Substitutions in a nanobody against mycobacterial LpqH

How do you get a grip on a protein surface made largely of beta strands and short side chains? The site considered here, on the lipoprotein LpqH from Mycobacterium, mixed glycine, alanine, serine and threonine with scattered hydrophobic and charged residues. A binder at such a site has to fit its shape while compensating for the water it strips from polar groups.

The target sequence was: MVCSTNEGRFSIAVGDMLTGVIVGLEPDASAVHSAGLGTVDGVVLSFTEGAPGNNATATKTGNSYKISGTATGVDNAGQQVSKTFEVDATCP

The starting nanobody (VHH) was: QVQLQESGGGLVQAGGSLRLSCVASGRGARMDFTVWFRQAPGKERKFVAAIDDRATSYAESVKGRFTISRDNAKNTVHLQMNSLKPEDTAVYYCHSWDYYNVGDYWGKGTQVTVSS

Computed backbone of the complex, before any changes:
Amino acid sequence: MVCSTNEGRFSIAVGDMLTGVIVGLEPDASAVHSAGLGTVDGVVLSFTEGAPGNNATATKTGNSYKISGTATGVDNAGQQVSKTFEVDATCP
Amino acid sequence: QVQLQESGGGLVQAGGSLRLSCVASGRGARMDFTVWFRQAPGKERKFVAAIDDRATSYAESVKGRFTISRDNAKNTVHLQMNSLKPEDTAVYYCHSWDYYNVGDYWGKGTQVTVSS
């Protein structure tokens, strides 16, 4: 996993380049702004702050983050689906 | 410095078509996973369409009328918008995740206005 600041924006990536989850959040874990889950079980899922049905929170203990929330996508039938996600990461 | 730029918006008559583009302009930037949203004045941001290496998806209100596609060689995502309706009027934003540089990017938005 990778913790990175890019263009002044803090991100945590877990997993590999084909199946990874990228979370954008405040370094102090006060807010989660985005999460890209990609395709999960045939549905492209994301969390975007401010989108209906999307929520996420994070806590930070030392350099460790626990991030959890609900991402959404739309299936082949055009129906919105929701899926919970959880990311645990330790930044150096 | 990585930036997303939307283009292709404008004023169009109902029933018309527009093709939006979202381009990552920074060196080495990737658009591995991209979502289009739209936001009308005073309304919530709404999902329109998404694409990654494995799937595409569309909001019910645009399915059959809009097509999302990706040109990896040009690092560009397109939204072809056909059979436009006045209710499609909004600022359209792209949001993309870059697994290589570990981050995500928003564009500044492009206005689409559909008159009756």

All structures and outcomes were computed by a structure prediction model, and none was measured in the lab. Residues are numbered sequentially along each chain, with no antibody numbering scheme. Each variant was made from the current lead, meaning the best design so far, and compared with it.

The first substitution was F33L in CDR1, and it ranked far better than the starting design. The binder's Phe33 had rested against the target's Gly36, Gly38, Val44, Leu45 and Ser46, whereas leucine kept only the glycines and Val44. Elsewhere, the binder's Ser57 and Tyr99 gained hydrogen bonds to the target backbone at Val44 and Gly36, respectively, while its Val2 lost one to the target's Glu7. The smaller side chain may have let the neighboring loops settle closer to the strands. This variant became the current lead.

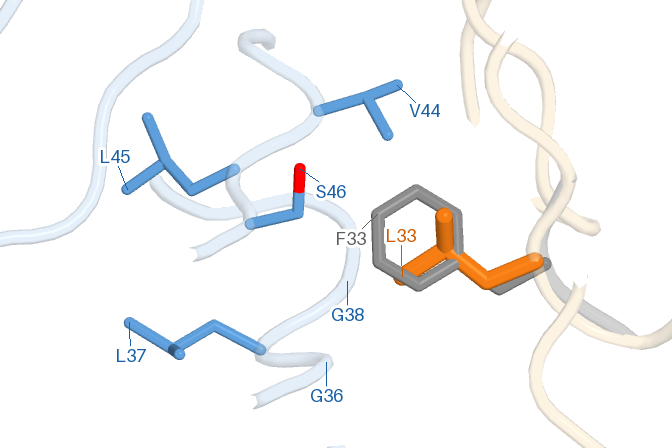
F33L beside target residues Gly36 to Gly38 and Val44 to Ser46, with the old side chain in gray, the new one in orange and the target's residues in blue. Dashes in these pictures mark polar contacts in a single prediction; a bond that most other predictions lack is treated as absent in the text.

Y58K, in CDR2, left the ranking about where it was. Tyrosine and lysine both only grazed the target's Val74, so exchanging a ring for a positive charge probably mattered little this far out on the rim. The substitution was not kept.

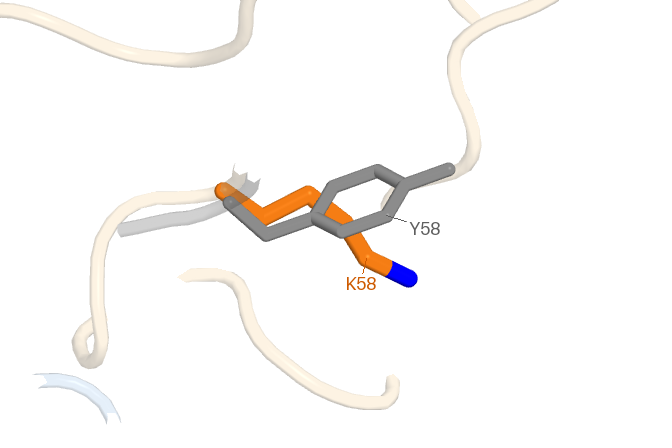
Y58K, with no target residue near enough to be drawn.

With Y58F at the same position, predicted affinity was again essentially unchanged. Phenylalanine brushed the target's Val74 and Gly78 without forming a firm contact. Taken with the lysine variant, this suggested that neither the hydroxyl nor the ring contributed much, and tyrosine stayed.

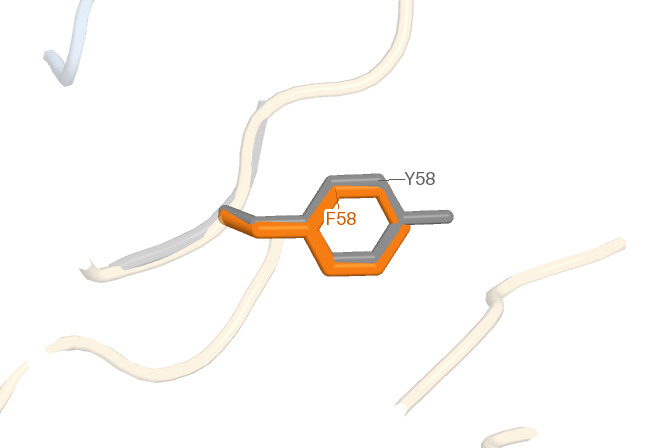
Y58F, shown without target residues because none lay close enough.

Next door, A59V made no appreciable difference to computed binding. Valine lightly touched the target's Gly78 as well as Val74, and the binder's Glu60 picked up hydrogen bonds to the target's Gly78 and Gln79. However, the binder's Ser57 lost its bond to the target's Val44, and its Asp52 stopped packing against the target's Thr39. The gains and losses may have cancelled, and alanine was retained.

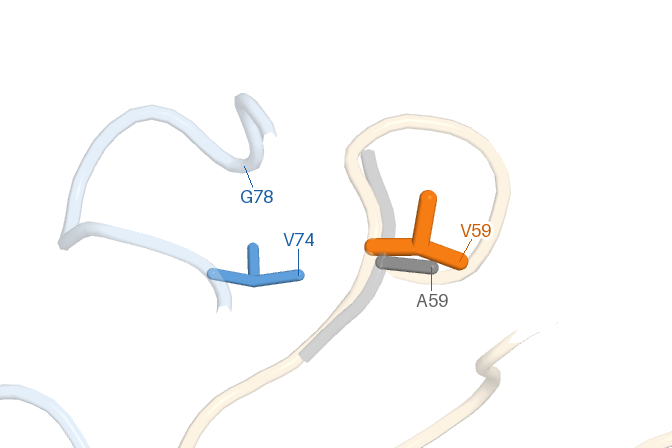
A59V with the target's Val74 and Gly78.

D104L, in CDR3, made the modelled interface deteriorate sharply. The binder's Asp104 had been hydrogen-bonded to the target's Ser34, and in the starting model it had also formed a salt bridge with the target's Arg9. Leucine could do neither, and lay against the target's Ser11 and Ile22 instead. Nonpolar contact was apparently a poor replacement for a carboxylate near a hydroxyl and a positive charge, so the current lead kept its aspartate.

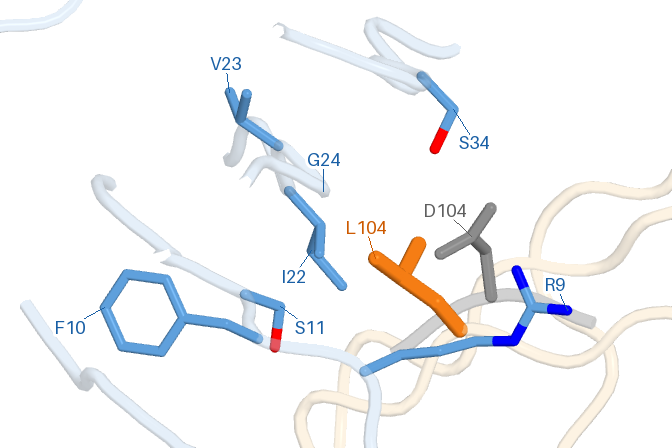
D104L among target residues including Arg9, Ser11, Ile22 and Ser34.

The CDR3 variant Y99F ranked about level with the current lead. Phenylalanine preserved the ring's contacts with the target's Met17 and Ile22 but, lacking a hydroxyl, gave up the hydrogen bond to the backbone of Gly36. That bond seemed to be worth little overall, as can happen when a polar group is about equally well satisfied by water. The substitution was not carried forward.

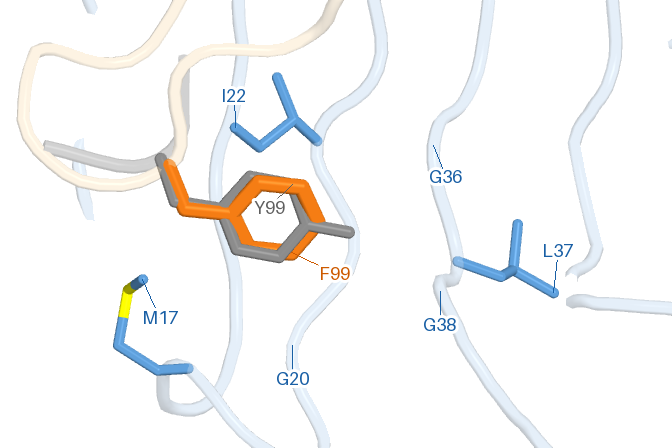
Y99F with target residues including Met17, Ile22 and Gly36.

Predicted affinity fell steeply with A50M in CDR2. Alanine's methyl group had sat against the target's Val44, and methionine extended to Leu45 as well. Meanwhile the binder's Leu33 and Ser57 lost their contacts with that valine, and its Glu44 came away from the target's Pro52. The likely explanation was that the longer side chain wedged apart a region that had fitted closely. The variant was discarded.

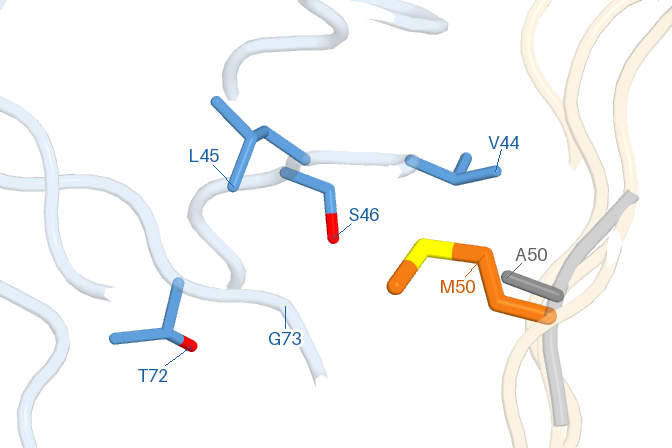
A50M next to the target's Val44, Leu45, Ser46, Thr72 and Gly73.

Back in CDR3, Y99W made the modelled interaction stronger. Where tyrosine had touched the target's Met17 and Ile22 and bonded to Gly36, tryptophan gave up the bond and spread across Ala13, Gly15, Asp16, Met17, Gly20, Val21 and Ile22. The binder's Asp32 also came against the target's Met17, and its Arg54 gained a hydrogen bond to the target backbone at Thr39. Since phenylalanine had been neutral here, the benefit plausibly came from the broader surface of the indole ring. Y99W joined F33L in the current lead.

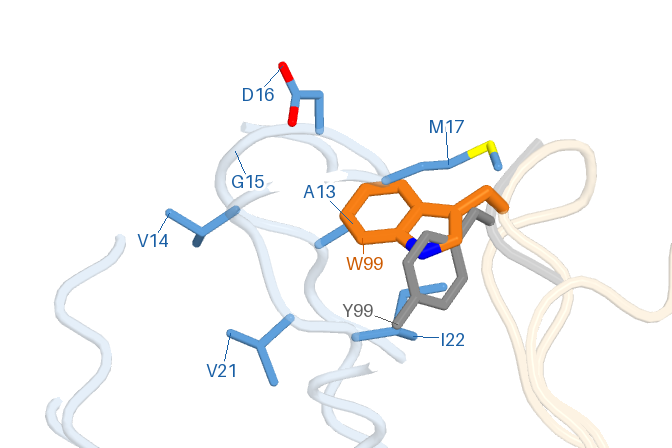
Y99W with the target's Ala13 to Met17, Val21 and Ile22.

D32L, in CDR1, ranked worse than this new lead. Leucine contacted the target's Met17 just as aspartate had, and a hydrophobic partner for methionine might have looked attractive. Although some contacts appeared elsewhere, the binder's Asp104 lost its salt bridge and backbone hydrogen bond to the target's Arg9, and its Trp99 slipped off the target's Val21. The cost may therefore have been an indirect shift of CDR3. Aspartate stayed.

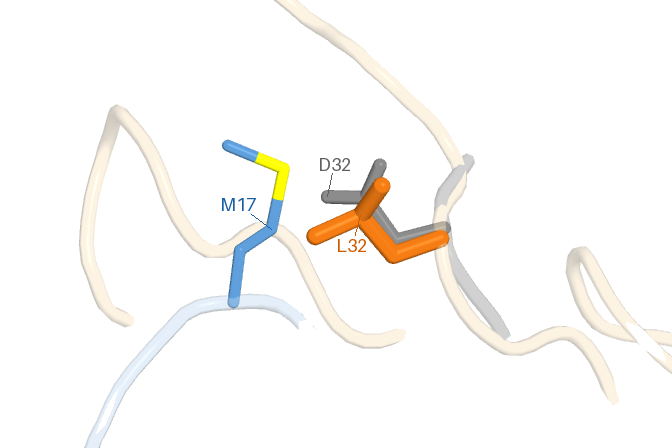
D32L beside the target's Met17.

Computed binding also went down with D52S in CDR2. The binder's Asp52 had packed against the target's Thr39 and hydrogen-bonded to both its side chain and its backbone, while serine kept only the side-chain bond. The binder's Arg54 and Ala55 lost interactions with the same threonine. Serine was probably too short to support this polar network, and it was not adopted.

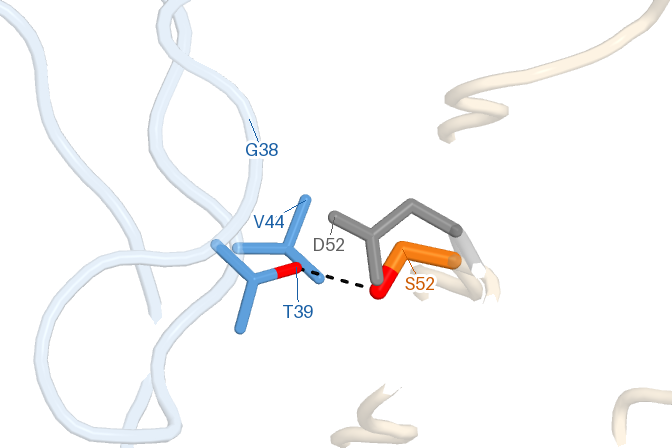
D52S with the target's Gly38, Thr39 and Val44.

A50F ranked far worse than the current lead. The ring still met the target's Val44, as alanine had, and reached Gly73, but the binder's Asp52 no longer packed against the target's Thr39. Those modest contact changes did not by themselves explain so large a drop. With both flexible methionine and rigid phenylalanine faring badly, lack of room was the simplest inference, and alanine remained.

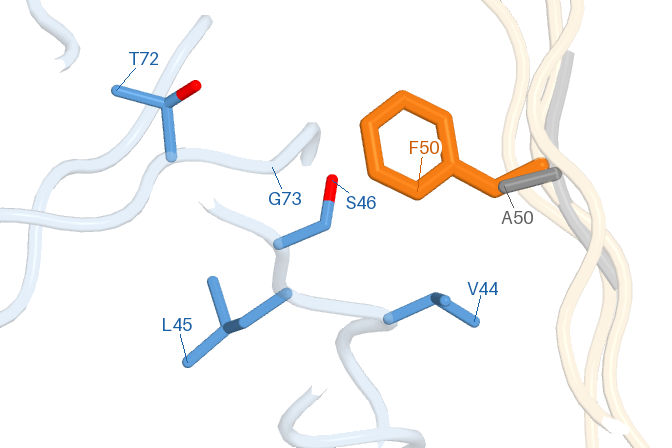
A50F near the target's Val44 to Ser46, Thr72 and Gly73.

The modelled interaction got weaker with R54G in CDR2. Arginine had lain along the target's Leu18 and Thr39 and hydrogen-bonded to the backbone of each, whereas glycine made no lasting contact. The binder's Asp52 and Ala55 also lost their packing on that threonine. Arginine's reach and hydrogen-bond donors presumably helped fasten this edge of the interface, so the current lead was unchanged.

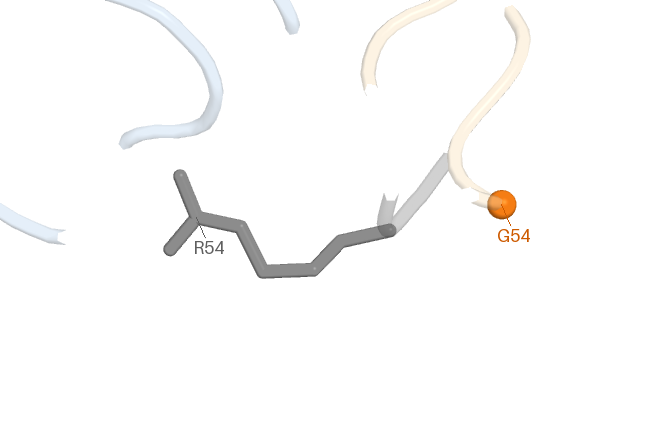
R54G, with the old binder superimposed on the new pose and no target residue near enough to be drawn.

D98G, in CDR3, had no clear effect on predicted affinity. Aspartate and glycine each only skimmed the target's Ile22, so the side chain seemed to have little part in the interface. A new hydrogen bond from the backbone of the binder's Val102 to the target's Ser4 brought no evident benefit, and the substitution was left out.

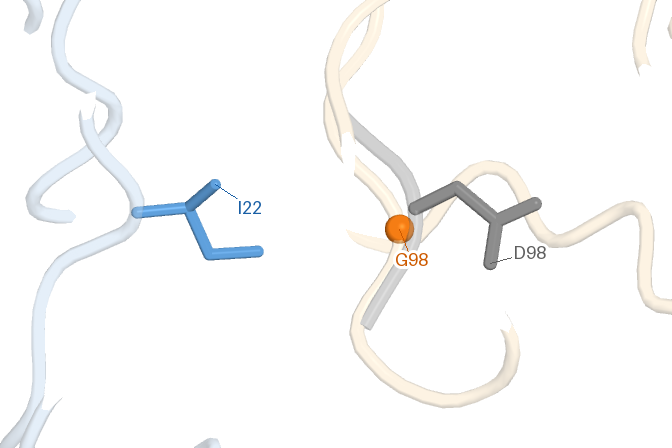
D98G beside the target's Ile22.

With W97Y, one position earlier, the modelled interface improved. Tryptophan had covered the target's Ile22, Ser34, Ala35, Gly36 and Ser46. Tyrosine kept all of these except Ser46 and added hydrogen bonds to the backbone of Ala35 and Gly36. Such small residues leave the main chain accessible, which probably suited a ring tipped with a hydroxyl that can both donate and accept. W97Y was carried forward alongside F33L and Y99W.

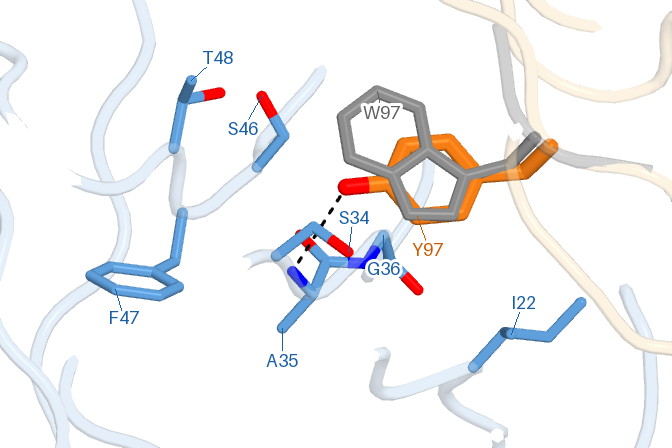
W97Y with the target's Ile22, Ser34 to Gly36 and Ser46 to Thr48.

R30I, in CDR1, lowered predicted affinity. Arginine had made only glancing contact with the target's Met17, and isoleucine made none that persisted. The binder's Trp99 lost touch with the target's Gly15, while its Val102 gained contact with the target's Ala13. These small shifts offered no clear explanation for the decline. Arginine was retained.

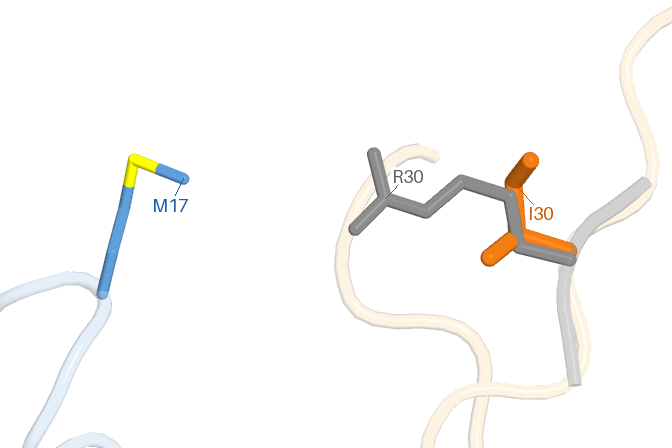
R30I with the target's Met17.

Y97G ranked worse than the current lead and was dropped. Glycine barely reached the target's Ile22, and both the ring's packing and its hydrogen bonds to the target's Ala35 and Gly36 were gone. The binder's Trp99 also drew back from the target's Ala13 and Gly15. New framework contacts elsewhere apparently could not make up for the empty space and a possibly looser CDR3.

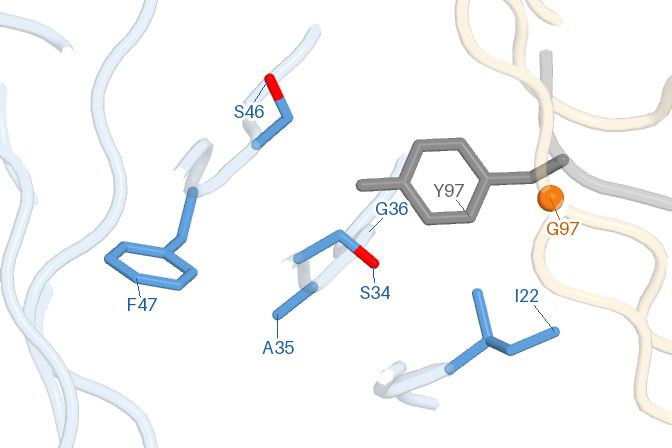
Y97G with the target's Ile22, Ser34 to Gly36, Ser46 and Phe47.

The best design overall combined F33L, W97Y and Y99W. It ranked far better than the starting nanobody, and its interface was predicted with confidence.

Its sequence was: QVQLQESGGGLVQAGGSLRLSCVASGRGARMDLTVWFRQAPGKERKFVAAIDDRATSYAESVKGRFTISRDNAKNTVHLQMNSLKPEDTAVYYCHSYDWYNVGDYWGKGTQVTVSS

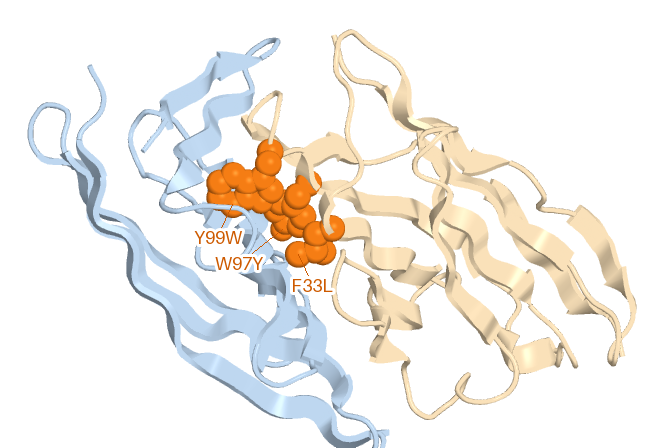
The whole final complex, with the target in pale blue, the binder in pale orange and the side chains that differ from the start as orange spheres.

For a binder to this site, the predictions favored aromatic CDR3 residues matched to their own patches. Tyrosine suited binder position 97, where it packed and also bonded to the target backbone at Ala35 and Gly36. Tryptophan suited position 99, where broad coverage around the target's Met17 and Ile22 seemed to count for more than a hydroxyl. Near the target's Val44 the preference was for less bulk, with leucine over phenylalanine at binder position 33 and alanine at position 50.

The predictions also favored keeping the binder's polar anchors: Asp52 and Arg54 around the target's Thr39, and Asp104 facing the target's Arg9 and Ser34. The substitutions tried at binder positions 58, 59 and 98 made little difference. The changes to avoid, on this computed evidence, were above all a large side chain at 50 or leucine at 104, followed by trimming 52 to serine, putting glycine at 54 or 97, and replacing the charged residues at 30 and 32 with aliphatic ones.